# Reading the interface between ApaG and a minibinder

ApaG is a small bacterial protein built largely from β-strands. The site here covers several of those strands and their neighboring loops, mixing hydrophobic and charged side chains. The binder is a 70-residue miniprotein.

Target sequence: MKKTDKIKVKAVTSYIAAQSDPAHHKFVWSYDITITNEGSEIVQLLHRYWRITDMTGKVEEVHGAGVVGLQPLIKPGREFTYTSYCQLTTPQGTMEGHYEIQNLEEEHFSVAIPKFILSAPSSITKTFRSRLH

Starting binder sequence: MSSNYIDVVIYMPDEDDDKYQLIAFELRKDGKIKHLKLKFKPLISLEEARERGLKKAQEIAKKHGLELKV

Predicted structure:
């Protein structure tokens, strides 16, 4: 079993109608990330990578140190949780990526962020498609 | 990446952390990165923290000509 199999990543998303404006192609979601250390070593979150794909297939990529500059240590049996946002110009898309982590011996590992879907309510998606020419 | 944008993150304290809300921002403009943080007590609901964080990110974005991205 790989060392990275002991680090679990979970994502929960929510569409934010109050911050969205479908008429102007603005669609906003929150996403809650939980990174759980089920291993026996302290790990440090070093870098993040996101691949964001909208409904048209357009791809945006993000690389950054830690989570907005924070590189938390996550002790065995503990978790690190944060909320962030994603804005698309379409009512559907996906997010996926990975974190780069290290242990105290400075061994580096990549931990996958499983692909998850950003989806607005179906009525909004239907309205968006009816406006396409 | 040539894109100019802002990221915002709301950290959720667990029971062992200091009991304050931390909202962090990462501004990317013209190849430079700047970080900003807000700390406050007492804790507010997660829904309110998300609302304040997103609103503040949009204000910063408008002031600096940035787009909210992630």
């Amino acid at each position: 079993m790989k060392k990275t199999d002991k680090i679990k990543v979970k994502a929960v998303t929510s569409y934010i109608a109050a911050q969205s404006d479908p008429a102007h192609h603005k669609f906003v979601w929150s996403y809650d990330i939980t990174i759980t250390n089920e291993g026996s070593e302290i790990v440090q979150l070093l870098h993040r990578y996101w691949r964001i794909t909208d409904m048209t297939g357009k791809v945006e990529e993000v690389h950054g140190a830690g989570v907005v500059g924070l590189q938390p240590l996550i002790k065995p049996g503990r978790e690190f949780t944060y909320t962030s946002y994603c804005q698309l110009t379409t009512p559907q898309g996906t997010m996926e990526g990975h974190y780069e982590i290290q242990n105290l011996e400075e061994e580096h590992f990549s931990v996958a962020i499983p692909k998850f879907i950003l989806s607005a309510p179906s009525s909004i998606t239907k309205t968006f498609r009816s406006r396409l020419h | 990446m040539s894109s100019n944008y802002i990221d915002v993150v709301i950290y959720m304290p667990d029971e062992d952390d200091d009991k304050y809300q931390l909202i962090a921002f990462e501004l990317r403009k013209d190849g430079k990165i700047k970080h900003l943080k807000l700390k406050f007590k007492p804790l507010i609901s997660l829904e309110e923290a998300r609302e304040r964080g997103l609103k503040k990110a949009q204000e910063i974005a408008k002031k600096h000509g940035l787009e909210l991205k992630v």

However plausible they look, all the structures and binding effects below are computed, not measured.

In the starting model, the binder's first strand makes backbone hydrogen bonds with target T81, T83 and S84. Its helix lies against target Q19 and Y85, and its C-terminal residue rests among target Y31, I52 and V62. Each candidate is made from, and compared with, the best design so far, called the working design. Substitutions always refer to the binder.

## The charged contacts and the C-terminus

The first candidate combines D14F, E26D, R28K and K69Y, and it ranks far worse. In the starting design, binder D14, E26 and K69 form salt bridges with target R78, R48 and E60, respectively. Two of those charges are removed and the third sits on a shorter side chain, which may explain the result. The model cannot place this candidate reliably, so its new contacts are unknown.

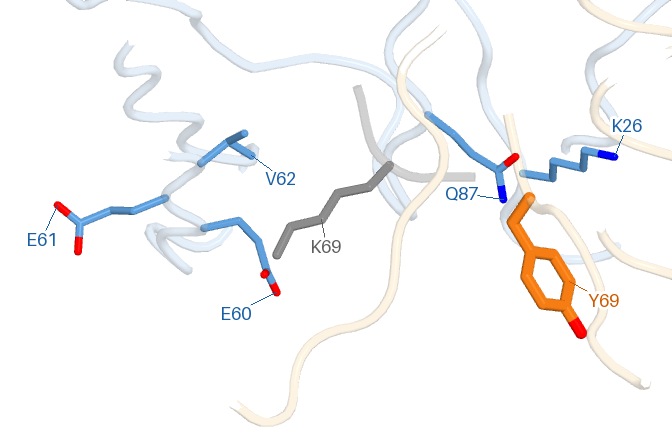
K69Y, overlaid on the earlier design's pose near target E60, E61 and V62, with the old side chain gray, the new one orange and target residues blue. Throughout, dashed lines are the polar contacts of just the one model drawn; the text goes by what most predictions agree on, which may be fewer bonds.

With I10L, Y11R, R28A and V70I, predicted affinity decreases. Again there is no trustworthy pose to inspect. Binder Y11 originally lies against target V67, L70 and F80, a greasy surface that seems a poor home for arginine, but any of the four changes could contribute.

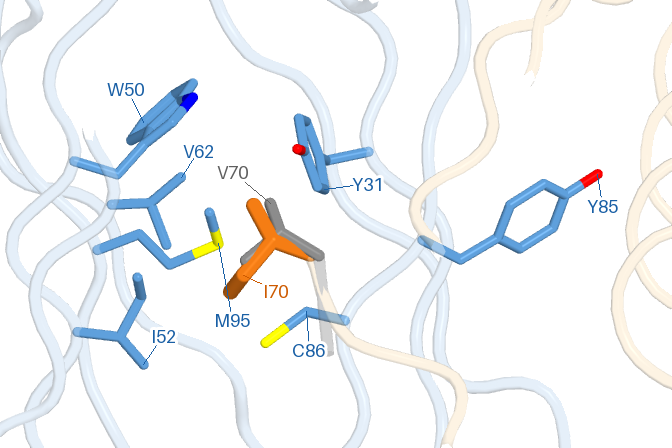
V70I among target Y31, W50, I52 and V62.

D7S, V9M, R50K and V70P together are expected to help a great deal. Binder P70 keeps valine's contacts with target Y31, I52 and V62 and adds W50 and M95, plausibly because its compact ring fits well among aromatic and aliphatic side chains. On the first strand, the longer M9 reaches target L70 as well as V67, V68 and Y82, while S7 trades a salt bridge with target R48 for contact with V68. Binder K50 preserves arginine's salt bridge to target D32. No one change can take the credit, and all four enter the working design.

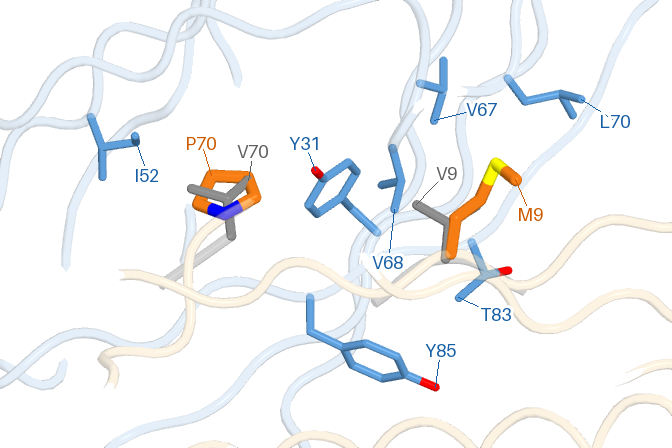
V70P and V9M, with target Y31, I52, V67, V68 and L70.

## The binder's strands and their surroundings

The predicted effect of V8Y, M9F, E26V and L54A is strongly negative. Binder F9 gains contacts with target R48 and S84 but loses L70, and Y8 makes the same contacts as valine. The likelier costs lie elsewhere: V26 cannot form a salt bridge with target R48, and A54 is too short to cover target I16, Q19 and Y85 as leucine does.

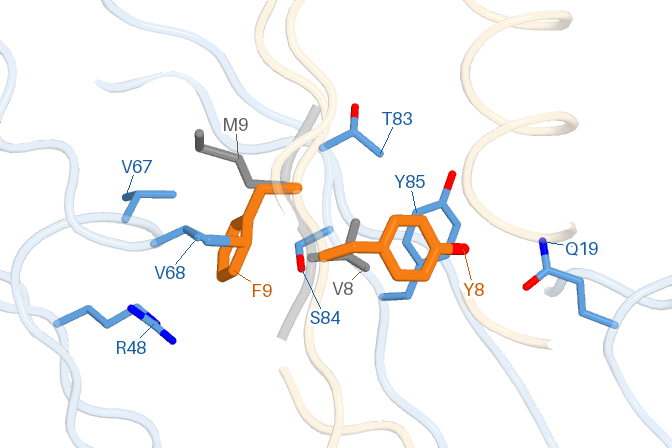
M9F and V8Y, with target R48, V67, V68, S84 and Y85.

Next come I10V and A24L, and predicted affinity increases. On the binder's second strand, A24 only grazes target V68, whereas leucine reaches target L70, a reasonable hydrophobic pairing that M9 now gives up. Binder V10 loses contact with target Y85 but retains the backbone hydrogen bond to T83. Elsewhere, binder E15 pairs with target R78 and L54 picks up target V28. Both substitutions are carried forward.

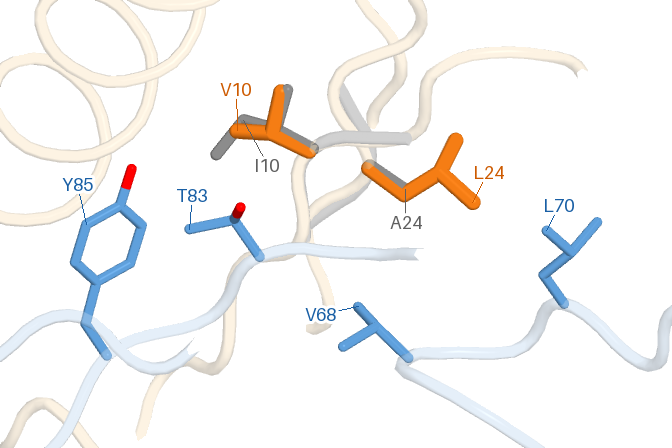
I10V and A24L, with target V68, L70, T83 and Y85.

A candidate carrying V10A, M12W, Q58H and P70A ranks much worse. The clearest loss is at the binder's C-terminus, where proline contacts target Y31, W50, I52, C86 and M95 in the working design and alanine keeps only Y31. An underfilled pocket is a likely cause. Meanwhile, the bulky W12 gains nothing, and H58 only brushes target Q19.

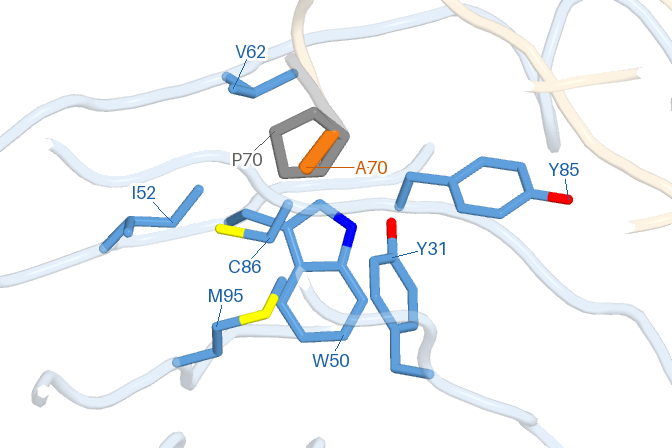
P70A among target Y31, W50, I52, C86 and M95.

## The helix and the strands beside it

The conservative pair L24I and K50R is predicted to be harmful. Binder I24 still touches target L70. On the helix, R50 keeps the salt bridge to target D32 and even adds a hydrogen bond to T83. The contacts do not explain this outcome.

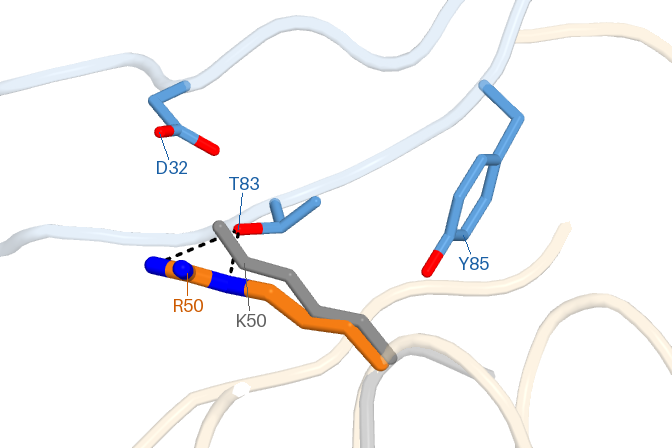
K50R beside target D32, T83 and Y85.

M9V, L24I, K55E and Q58L leave predicted affinity about the same, so the working design stands. Binder V9 loses target F80 but holds V67, V68 and Y82, and L58 meets target Q19 as glutamine does. The salt bridge from binder E26 to target R48 also disappears. Since L24I is tolerated here, K50R becomes the likelier cause of the previous drop, although compensating effects cannot be excluded.

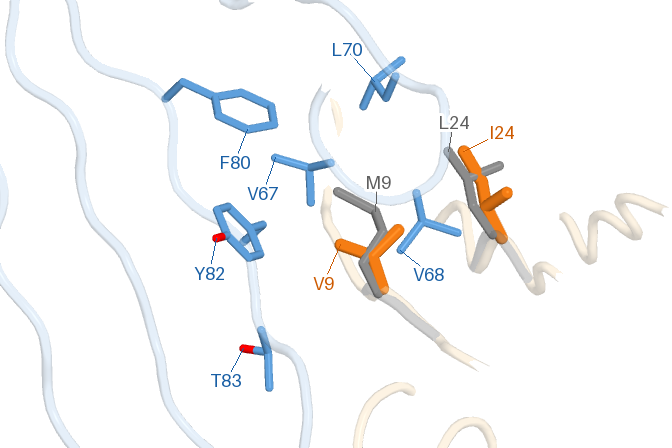
M9V and L24I, with target V67, V68, L70, F80 and Y82.

The set M12Q, R28V, H35Y and Q58L is expected to help. On the binder's third strand, Y35 settles against target V68 and G69, which histidine only skims, so the larger ring may cover this loop better. Binder L58 keeps the contact with target Q19. Neither Q12 nor V28 touches the target consistently, and arginine's hydrogen bond to the backbone of target H63 is gone. Tyrosine is an attractive explanation, but it is not tested alone. All four join the working design.

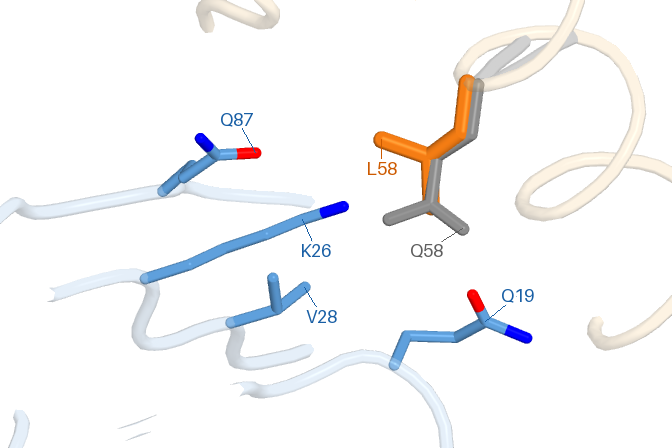
Q58L near target Q19, K26, V28 and Q87.

## The C-terminal tail and nearby contacts

S3E with K69L is predicted to be harmless but no real gain, and neither is kept. Binder position 3 has no lasting target contact either way. Leucine at 69 gives up the salt bridge with target E60 yet lies against E60 and V62, while binder S2 and L68 pick up hydrogen bonds to the target. That salt bridge therefore appears replaceable.

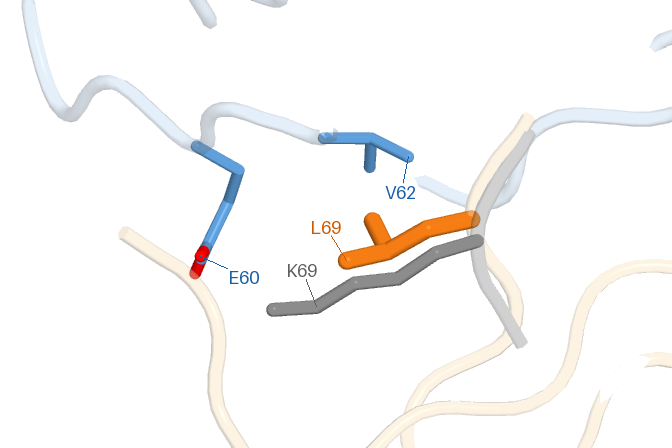
K69L beside target E60 and V62.

For M9Y, L58N, L68E and K69R, predicted affinity falls sharply. Binder Y9 reaches target R48 and S84, as phenylalanine did, and hydrogen-bonds to R48. At the same time, binder S7 loses its contacts with target R48 and V68, suggesting that the ring crowds its neighbor. Binder N58 hydrogen-bonds to target Q19, but the tail loosens: E68 hardly meets target Q87, and R69 lacks lysine's salt bridge to E60.

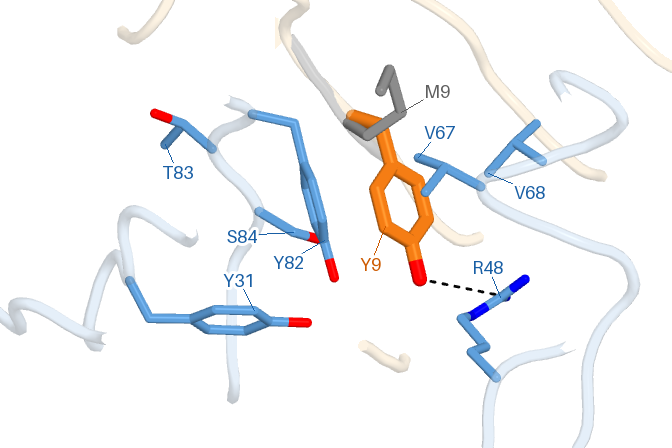
M9Y among target R48, V67, V68, Y82 and S84.

The combination of E26N, K55I, E67K and K69E is expected to hurt. The tail's charges swap places, so binder K67 now pairs with target E60 while E69 sits unfavorably near it. Binder N26 cannot make the salt bridge to target R48, and the contacts of binder S7 with that arginine and Y35 with target V68 vanish too. The charge swap may roughly cancel out, leaving this disturbed patch as a plausible cost.

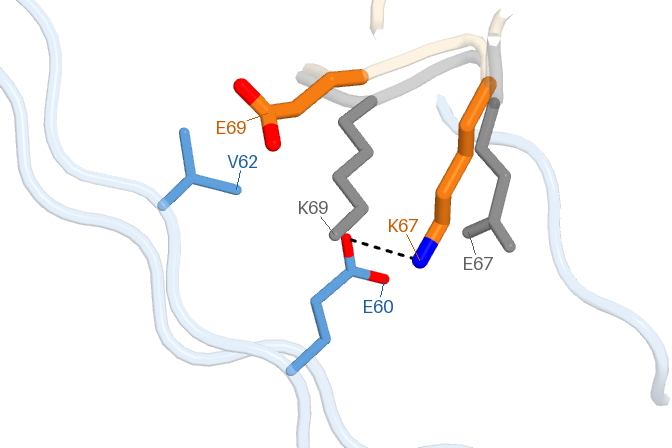
K69E and E67K near target E60 and V62.

## The target's R48 region and the helix face

E15D, E26R, L58V and L68K yield a candidate that ranks worse. Binder R26 replaces an acid that pairs with target R48, and once more S7 and Y35 lose contacts nearby. The shorter V58 scarcely reaches target Q19, K68 hydrogen-bonds to target Q87, and position 15 stays clear of the target. The recurring losses suggest that E26 helps organize this patch.

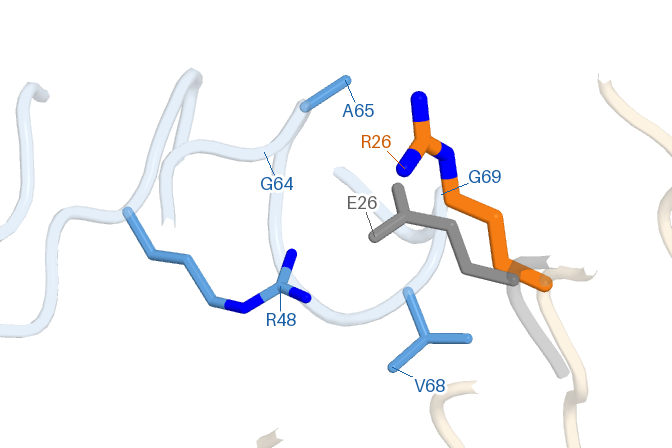
E26R near target R48, V68 and G69.

When Y11R, L24N, E26R and L54M are combined, the predicted effect is negative. Binder R26 now puts a positive charge close to target R48. Both R11 and N24 lose target L70, although N24 hydrogen-bonds to the backbone of target V68. On the helix, M54 keeps target I16, Q19 and Y85 but misses V28. Charge repulsion and thinner hydrophobic coverage could both contribute.

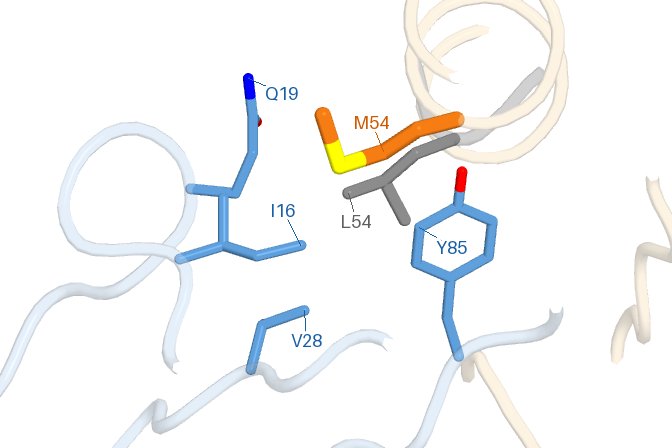
L54M among target I16, Q19, V28 and Y85.

## The first strand and the target's V67–L70 loop

M9R, Y11H, E15L and L58I are predicted to be very harmful. Binder R9 keeps methionine's contacts, adds target L70 and hydrogen-bonds to the backbone of V67, but it brings a charge into hydrophobic surroundings, which is probably costly. Binder H11 retains target F80 and loses L70, and L24 loses that leucine as well. Positions 15 and 58 show no change in contacts.

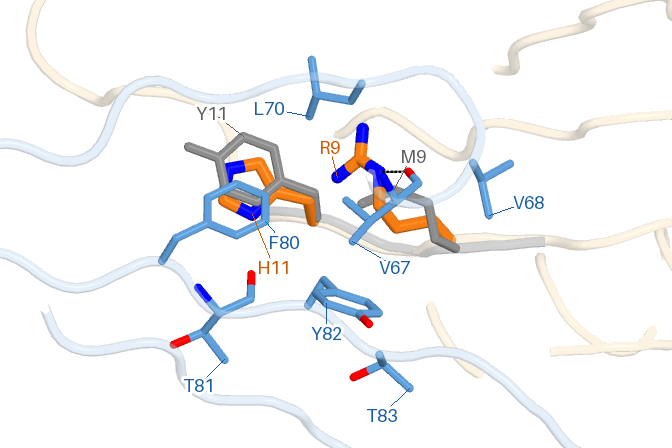
M9R and Y11H, with target V67, V68, L70, F80 and Y82.

With V10L, Y11N, Y35H and K55R, the candidate ranks far worse. Binder L10 gains target Y85 and R55 remains peripheral. However, N11 no longer reaches target L70, H35 only grazes target V68 and G69, and binder S7 loses its contacts. Shrinking both tyrosines probably leaves this target loop poorly covered.

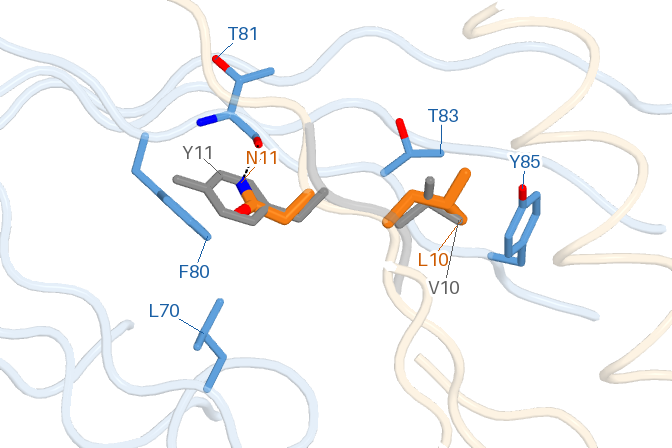
V10L and Y11N, with target L70, F80, T83 and Y85.

## The interface as a whole

The best design overall comes from the ninth candidate. It ranks far better than the start, has a confidently modelled interface, and carries D7S, V9M, I10V, M12Q, A24L, R28V, H35Y, R50K, Q58L and V70P.

Final binder sequence: MSSNYISVMVYQPDEDDDKYQLILFELVKDGKIKYLKLKFKPLISLEEAKERGLKKALEIAKKHGLELKP

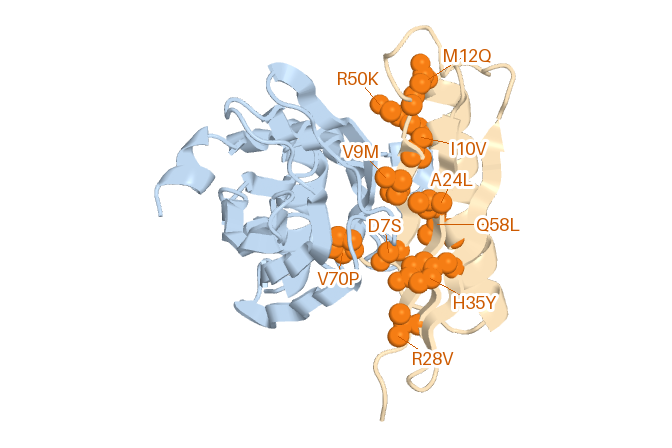
The final complex, with the target pale blue, the binder pale orange and side chains that differ from the start as orange spheres.

Every candidate changes several residues, so preferences at single positions are inferences. The predictions favor a first strand whose positions 8 and 10 hydrogen-bond through their backbone to target S84 and T83, with valine at both. Around the target's V67–L70 loop, they favor methionine or valine at binder position 9, tyrosine at 11 and 35, and leucine or isoleucine at 24. Binder S7 and E26 supply polar partners for target R48.

On the helix, the predictions favor lysine at 50 opposite target D32, leucine at 54 against target I16, Q19, V28 and Y85, and leucine at 58 beside target Q19. At the tail, proline at 70 suits the pocket lined by target Y31, W50, I52, V62 and M95, while position 69 accepts lysine or leucine.

The changes to avoid, judging by the predicted rankings, are aromatic or charged residues at binder position 9, replacing Y11 with a more polar residue, a positive charge at 26, and alanine at 54 or 70. Extra hydrogen bonds alone do not appear to make up for those losses in fit.